Scientist: The surface this antibody Fv covers is a mostly helical patch on a bacterial four helix bundle protein, where a stretch near the N-terminus lies beside one from much later in the chain.

The target sequence is: MVYKFEKLEVWQKALDYADRIHEVADVLPSHEKYGLRSQITRAANSVALNIAEGSTSQSDDEQARFLGMAIRSLVETIACLHLIKRREYLSDPESLRDAYRASRPLFAQLQAFRSSLTGSDDSSVKEEQGLYDAEGDVPF

The starting binder is: VH: QVQLQESGPGLVKPSQTLSLTCSFSGFSLSTPLMGVGWIRQPSGKGLEWLAHIYYNDNKYYNPSLKSRLTISKDTSKNQVSLKITSVTAADTAVYFCARIPTQTRSLDSWGQGTLVTVSS VL: DIQMTQSTSSLSASVGDRVTITCRASQSIDYLLNWYQQKPGKAVKLLIYWASNLESGVPSRFSGSGSGTDYTLTISSLQQEDFATYFCQQILTNYWTFGQGTKLEIK

A model of the two together, with the target as the first chain:
Amino acid sequence: MVYKFEKLEVWQKALDYADRIHEVADVLPSHEKYGLRSQITRAANSVALNIAEGSTSQSDDEQARFLGMAIRSLVETIACLHLIKRREYLSDPESLRDAYRASRPLFAQLQAFRSSLTGSDDSSVKEEQGLYDAEGDVPF
Amino acid sequence: QVQLQESGPGLVKPSQTLSLTCSFSGFSLSTPLMGVGWIRQPSGKGLEWLAHIYYNDNKYYNPSLKSRLTISKDTSKNQVSLKITSVTAADTAVYFCARIPTQTRSLDSWGQGTLVTVSS
Amino acid sequence: DIQMTQSTSSLSASVGDRVTITCRASQSIDYLLNWYQQKPGKAVKLLIYWASNLESGVPSRFSGSGSGTDYTLTISSLQQEDFATYFCQQILTNYWTFGQGTKLEIK
């Protein structure tokens, strides 16, 4: 016997993503403890927590709203990865790149799940997903 | 155990309406996050998605066929139906139904298929 | 409309071979791709969903990879029961298209 959200594959992927973000956060300098470290870990945890909370919703519209909040938290972690990269806190930025790579399928899966709940995915998909074509799979 | 089975007329004359029924067991469309879709395959050819319907009555149709297709569900009977109007020989195919988890959009369990021939 | 191209329509191989089947999308589909196996007289079988996730009950010799527009299905050591036709399917939206299929035959 498990809770409904524990069977959601996007929730399991969100946990894996949060683990990657916490690995990045653990090597940030101590002066970022209440800055970028706190911000990125809180945002990463919120991806999984919003998915879980939405799974108890009484309506598809409410669950879609929670998935929208999960997507916004994911985007916040991506912005934090850029800030961390620009500060050059990591001597080997490969963990930043790994987290970014993991965010792409998670973003796509959250958007696909959300749009299937609302029935609103017959418009310009790239713009609704907030993604544009780019050379390479990681911008840093 | 999830099972799906297609039933249809076998033979349909041109210009008539083709009606197909998918009867399934091992899951229900009264519970959230599931759907059923229709896929066809002409002899010796590839797979073509036709339409699908989710538990919440959201429906999606192949744009090249949309004006001719109607999908509906009867949740109490565990059935999903597809109608195709104004059939021609190009509609001769094996027709499959399959279960669709809303989260993954995968066709994770398929029926065996039913042959429909459009012939004078 | 998103077109899926499987450039090889037929491929011959021997038991024990490593086999790779490719699928190209007309635009980026962000890992939202499934793979299916079809044998004559049998129900179609889901192998892989979301580009790389192995469906329950599918042997571990099957794997999927790729990103953007280019995706592959790999069979690491071909078995007699793997001779079949393989289809990719994009699921970026709820308007789906399949590749035309790749038939894997005994050499």
């Amino acid at each position: 016997m498990v809770y409904k959200f524990e069977k959601l594959e996007v929730w399991q992927k969100a946990l894996d993503y949060a683990d990657r973000i916490h690995e990045v956060a653990d090597v940030l300098p101590s002066h970022e403890k209440y800055g970028l470290r706190s911000q990125i870990t809180r945002a990463a945890n919120s991806v999984a927590l919003n998915i879980a909370e939405g799974s108890t919703s009484q309506s598809d519209d409410e669950q879609a709203r929670f998935l929208g909040m999960a997507i916004r938290s994911l985007v916040e972690t991506i912005a934090c990865l850029h800030l961390i990269k620009r500060r050059e806190y990591l001597s080997d930025p490969e963990s930043l790149r790994d987290a970014y790579r993991a965010s792409r399928p998670l973003f796509a899966q959250l958007q696909a799940f959300r749009s299937s709940l609302t029935g609103s995915d017959d418009s310009s998909v790239k713009e609704e997903q907030g993604l544009y074509d780019a050379e390479g799979d990681v911008p840093f | 155990q999830v099972q799906l089975q297609e039933s249809g007329p076998g033979l349909v004359k041109p210009s008539q309406t083709l009606s197909l029924t998918c009867s399934f067991s091992g899951f229900s469309l009264s519970t959230p996050l599931m759907g059923v879709g229709w896929i066809r395959q002409p002899s010796g050819k590839g797979l073509e998605w036709l339409a699908h319907i989710y538990y919440n009555d959201n429906k999606y149709y192949n744009p090249s066929l949309k004006s001719r297709l109607t999908i509906s569900k009867d949740t109490s009977k565990n059935q999903v139906s597809l109608k195709i109007t104004s059939v021609t020989a190009a509609d001769t195919a094996v027709y499959f139904c399959a279960r669709i988890p809303t989260q993954t959009r995968s066709l994770d369990s398929w029926g065996q298929g039913t042959l429909v021939t459009v012939s004078s | 409309d998103i077109q899926m191209t499987q450039s090889t329509s037929s491929l011959s191989a021997s038991v024990g071979d490593r086999v790779t089947i490719t699928c190209r999308a007309s635009q980026s589909i962000d890992y939202l791709l499934n793979w299916y196996q079809q044998k004559p007289g049998k129900a179609v079988k889901l192998l892989i969903y979301w580009a790389s996730n192995l469906e329950s009950g599918v042997p571990s010799r099957f794997s999927g990879s790729g990103s953007g527009t280019d995706y592959t299905l790999t069979i690491s050591s071909l078995q007699q029961e793997d001779f079949a036709t393989y289809f990719c399917q994009q699921i970026l939206t709820n308007y789906w298209t399949f590749g035309q299929g790749t038939k894997l035959e005994i050499k």

How should I read the comparisons?

Colleague: Every complex here is a model, and every outcome is a prediction drawn from it, not a measurement. Binder residues carry H: for heavy or L: for light, and target residues have no prefix. Numbering runs sequentially along each chain, without an antibody scheme.

Scientist: The first trial is L:S28R + L:L32I, both in CDR-L1. How does it fare?

Colleague: The pair is predicted to bind worse than the start, which remains the current lead. Originally L:Ser28 grazes Asp133 and L:Leu32 rests against Ala108. The variant cannot be placed reliably, so neither edit can be singled out.

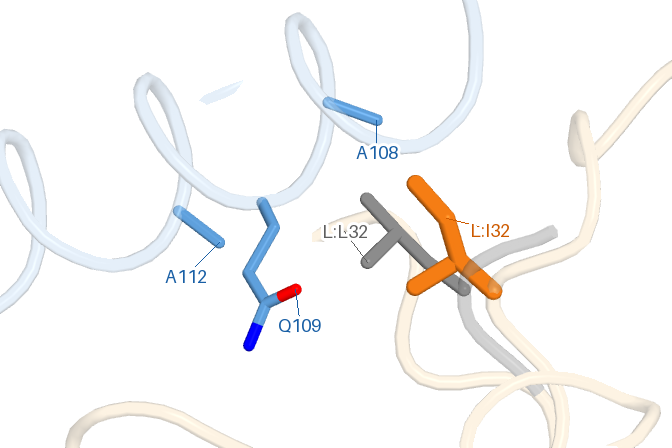
L:L32I near Ala108, Gln109 and Ala112, with the old side chain gray, the new one orange and target residues blue. These views use one predicted model apiece and draw its polar contacts as dashes; only those that persist from model to model count as bonds in the text.

Scientist: What about H:R105L in CDR-H3?

Colleague: It is predicted to be strongly deleterious. H:Arg105 lies against Ala112 and hydrogen-bonds to its backbone, as well as to Ser115 and Ser116. The variant's pose is uncertain, but a leucine side chain cannot make those bonds, which probably explains the loss.

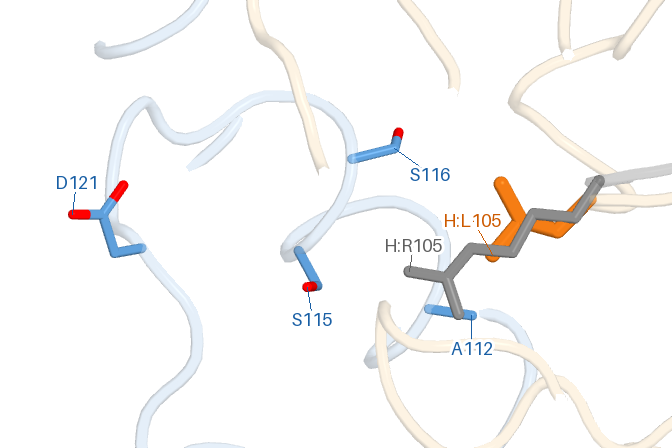
H:R105L beside Ala112, Ser115 and Ser116.

Scientist: And H:Y55W in CDR-H2?

Colleague: That is inferior by the score. H:Tyr55 sits against Asp60 and hydrogen-bonds to it. Tryptophan is bulkier and lacks the hydroxyl, so it may suit the carboxylate less well, though there is no dependable pose to check.

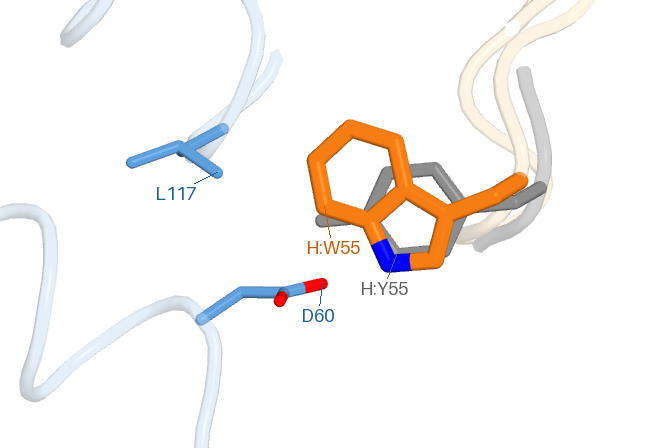
H:Y55W beside Asp60 and Leu117.

Scientist: What does H:T102V do in CDR-H3?

Colleague: The modelled interaction gets stronger, and this becomes the current lead. Threonine leans on Ser116, whereas valine only brushes Ser116 and Phe113. Exchanging a hydroxyl for a methyl keeps the branched shape and may suit the nearby aromatic ring, although such faint contacts are thin evidence.

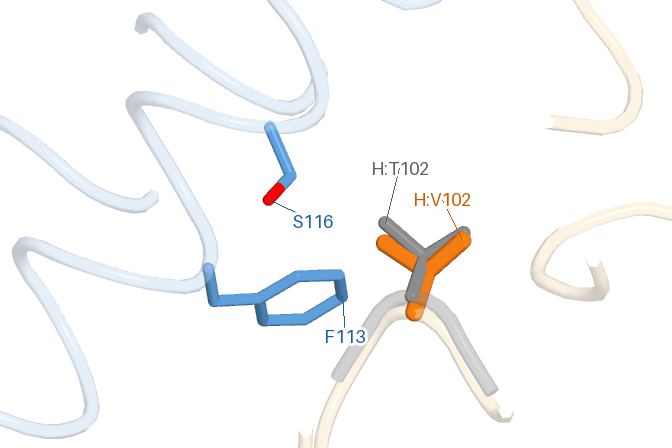
H:T102V with Phe113 and Ser116.

Scientist: How about H:N58M + L:W50N, in CDR-H2 and CDR-L2?

Colleague: Together they are predicted to destabilize the complex. Methionine keeps the contact H:Asn58 has with Gly119 but loses its hydrogen bond to the Ser116 backbone. L:Trp50 spreads across Glu9, Val10, Lys13 and Gln109, while asparagine offers just a hydrogen bond to Gln109. Either loss could matter.

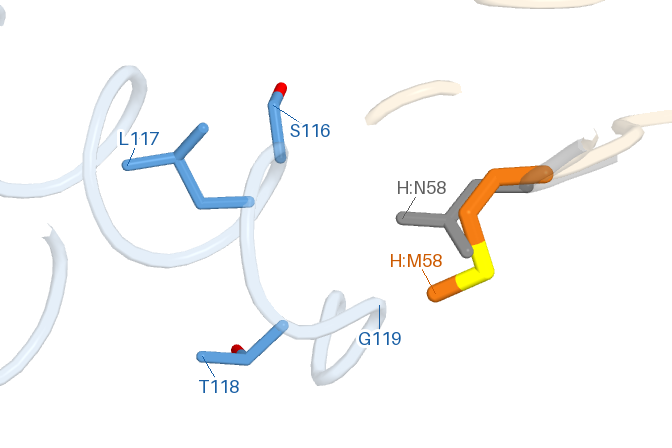
H:N58M alongside Ser116, Leu117, Thr118 and Gly119.

Scientist: What happens with H:Y55M?

Colleague: It is predicted to bind worse. Tyrosine's hold on Asp60 disappears, and methionine finds no lasting partner. H:Asn56 now leans on Asp60 and the L:Asn94 backbone bonds to Asp122, apparently without compensating. Taken with the tryptophan result, this suggests that Asp60 favors tyrosine's particular ring and hydroxyl.

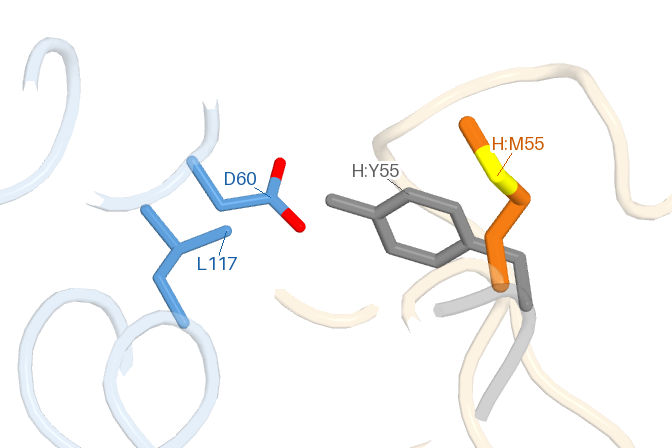
H:Y55M near Asp60 and Leu117.

Scientist: And L:L32I + L:Y49E, pairing CDR-L1 with a framework position?

Colleague: The modelled interaction gets much weaker. Isoleucine meets Ala108 as leucine does. However, L:Tyr49 packs against Glu9 and hydrogen-bonds to it, and glutamate instead puts a negative charge beside that acid. Repulsion is the likely culprit, though the edits aren't separated. Elsewhere, L:Trp50 trades Glu9 for Ala108 and Ala112, and H:Leu33 loses Phe113.

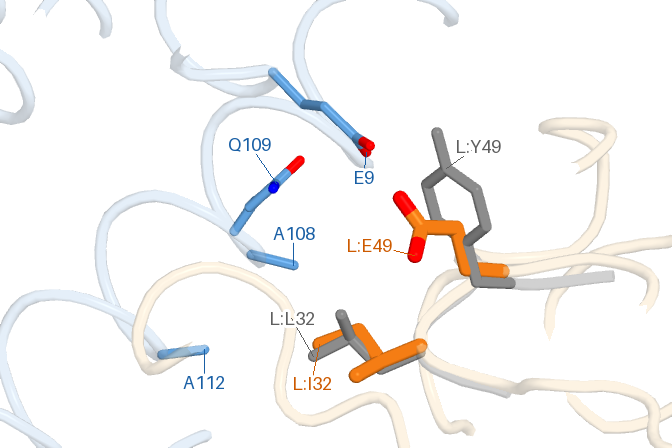
L:L32I + L:Y49E with Glu9, Ala108, Gln109 and Ala112.

Scientist: What comes of L:S52D in CDR-L2?

Colleague: It is predicted to be beneficial, and joins H:T102V in the current lead. Neither serine nor aspartate consistently touches the target. A bond appears between the L:Asn94 backbone and Asp122, but it also appears with H:Y55M, so the contacts don't explain the gain.

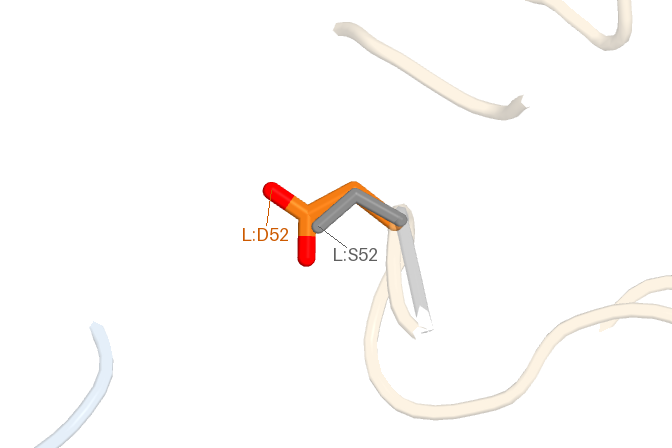
L:S52D, with no target residue close enough to draw.

Scientist: How does H:Q103N in CDR-H3 compare?

Colleague: By the score, it is inferior. H:Gln103 nestles among Leu8, Glu9 and Phe113, bonding to the backbones of Glu9 and Val10. Asparagine stays in that niche and still bonds to Glu9, but retains only the Val10 backbone bond. L:Tyr49 also loses its bond to Glu9. Glutamine's extra methylene probably gives the amide the reach it needs.

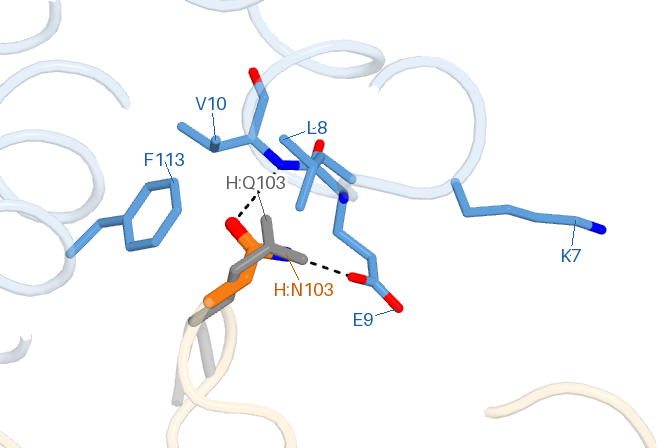
H:Q103N among Leu8, Glu9, Val10 and Phe113.

Scientist: What about H:L33Y in CDR-H1?

Colleague: It is predicted to be neutral, so the current lead keeps leucine. H:Leu33 touches Phe113. Tyrosine preserves that contact, reaches Lys4, Leu8 and Gln63, and hydrogen-bonds to Gln63. The cost of stripping water from polar groups may offset these additions.

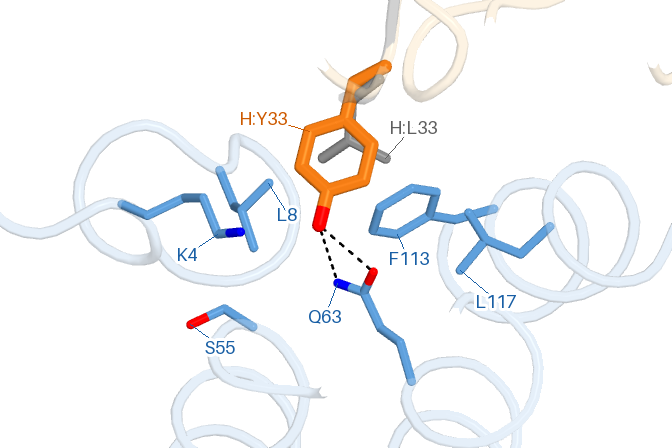
H:L33Y with Lys4, Leu8, Gln63 and Phe113.

Scientist: And L:Y31A + L:L92W, in CDR-L1 and CDR-L3?

Colleague: The pair is predicted to stabilize the complex, and both edits enter the current lead. L:Tyr31 covers Arg104 and Pro105, while alanine keeps only Pro105. L:Leu92 contacts Val125, while tryptophan just skims Ala108. Meanwhile L:Asp30 settles against Arg104 and L:Leu32 against Gln109. The neighbors may therefore fit more snugly, but neither edit can take the credit alone.

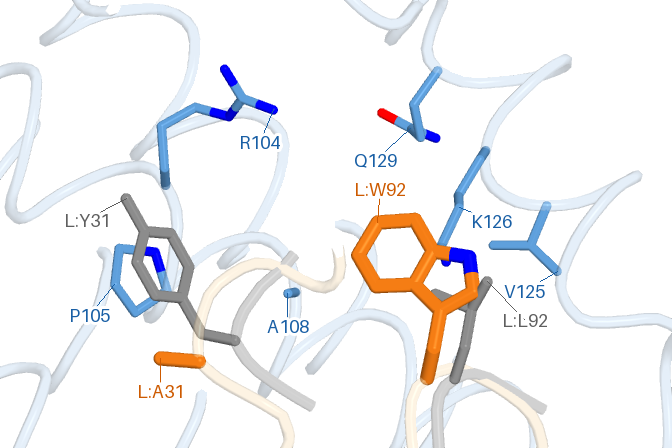
L:Y31A + L:L92W near Arg104, Pro105, Ala108 and Val125.

Scientist: What does L:L32T do?

Colleague: It is predicted to bind far worse. Leucine now spans Ala108 and Gln109, and the shorter, more polar threonine scarcely reaches Ala108. Some contacts form elsewhere, but H:Tyr54 leaves Ser116, L:Trp50 leaves Glu9, and H:Asn56 loses its bond to the Leu117 backbone. Leucine's shape may help seat the whole Fv on this helix.

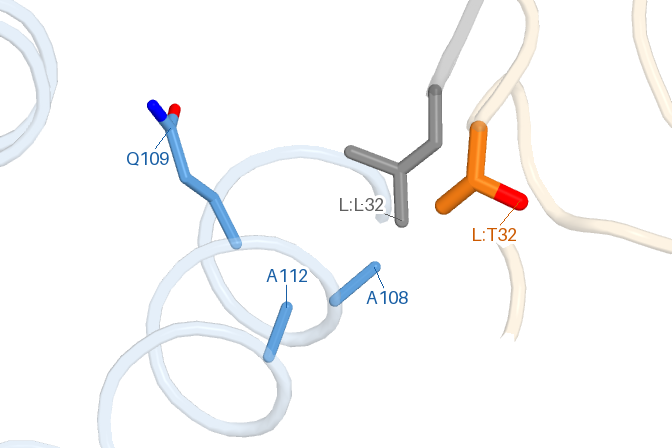
L:L32T beside Ala108, Gln109 and Ala112.

Scientist: How does L:W50N fare by itself?

Colleague: It is far inferior by the score. Asparagine touches Gln109 but gives up tryptophan's contacts with Glu9, Val10 and Lys13. The broad indole seems to bridge the two helical stretches as a small amide cannot, which also fits the earlier paired trial.

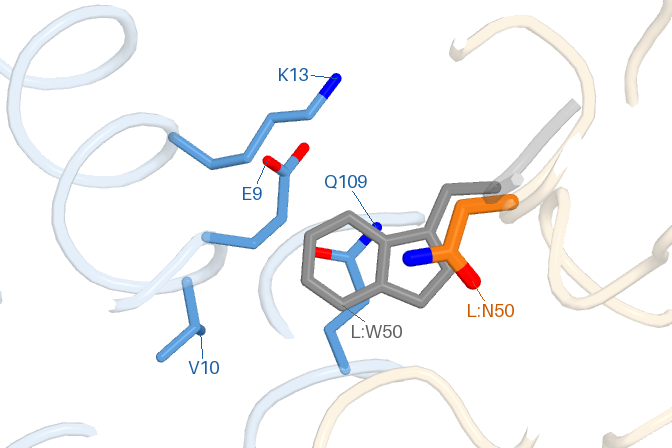
L:W50N with Glu9, Val10, Lys13 and Gln109.

Scientist: And H:R105H?

Colleague: The modelled interaction gets weaker. Histidine still rests on Ala112 and bonds to Ser116, but lacks arginine's bonds to Ser115 and the Ala112 backbone. The bonds from H:Asn56 to Leu117 and L:Asn94 to Ser116 also go. Both replacements here suggest that arginine's length and multiple hydrogen-bond donors matter.

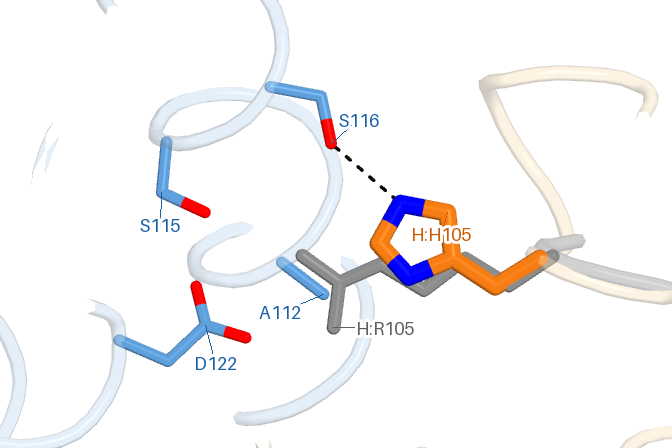
H:R105H near Ala112, Ser115 and Ser116.

Scientist: What happens with H:Y54D in CDR-H2?

Colleague: That edit is predicted to be deleterious. Tyrosine lies against Ser116, which aspartate hardly reaches. H:Asn56 and H:Asn58 lose their bonds to the target backbone, and H:Val102 loses contact with Phe113. The ring plausibly braces its neighbors against the end of the helix.

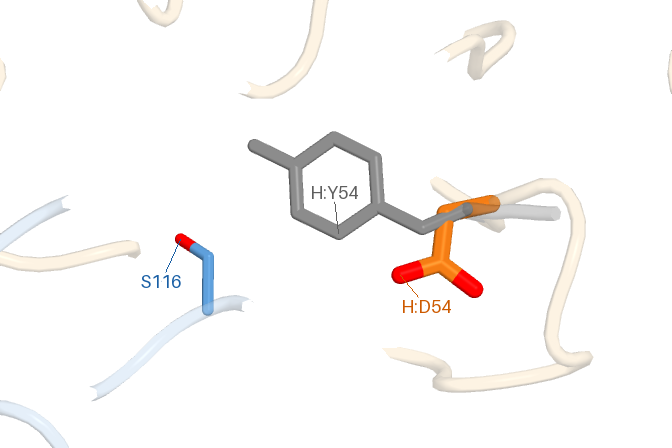
H:Y54D beside Ser116.

Scientist: Which variant ranks highest overall?

Colleague: The one carrying H:T102V + L:Y31A + L:S52D + L:L92W. It is predicted to bind far better than the start, and its interface is modelled with confidence.

Its sequence is: VH: QVQLQESGPGLVKPSQTLSLTCSFSGFSLSTPLMGVGWIRQPSGKGLEWLAHIYYNDNKYYNPSLKSRLTISKDTSKNQVSLKITSVTAADTAVYFCARIPVQTRSLDSWGQGTLVTVSS VL: DIQMTQSTSSLSASVGDRVTITCRASQSIDALLNWYQQKPGKAVKLLIYWADNLESGVPSRFSGSGSGTDYTLTISSLQQEDFATYFCQQIWTNYWTFGQGTKLEIK

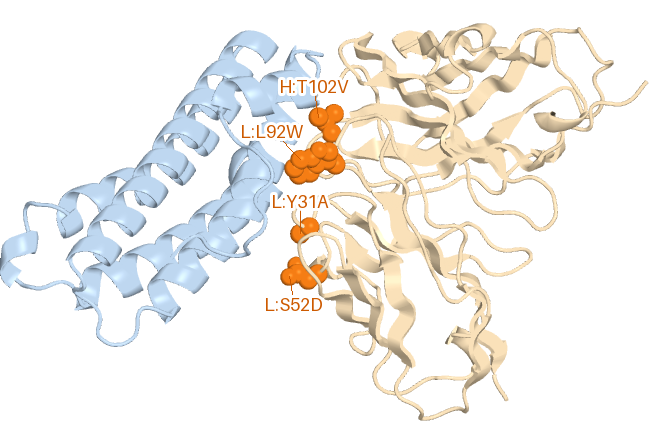
The whole final complex, with the target pale blue, the binder pale orange and side chains that differ from the start as orange spheres.

Scientist: So what does this target want from a binder?

Colleague: The predictions favor a broad aromatic at L:Trp50 and a nonpolar side chain at L:Leu32, against Ala108 and Gln109. They favor long hydrogen-bonding side chains at H:Arg105 and H:Gln103, both reaching the target backbone. Tyrosines suit the polar spots: H:Tyr54 at Ser116, H:Tyr55 at Asp60, and probably L:Tyr49 at Glu9. They also prefer H:Val102 near Phe113, L:Ala31 and L:Trp92 as a pair, and L:Asp52 for unclear reasons. They argue against shortening the side chains that carry the interface, placing an acid beside Glu9, or assuming that extra contacts alone make a better design.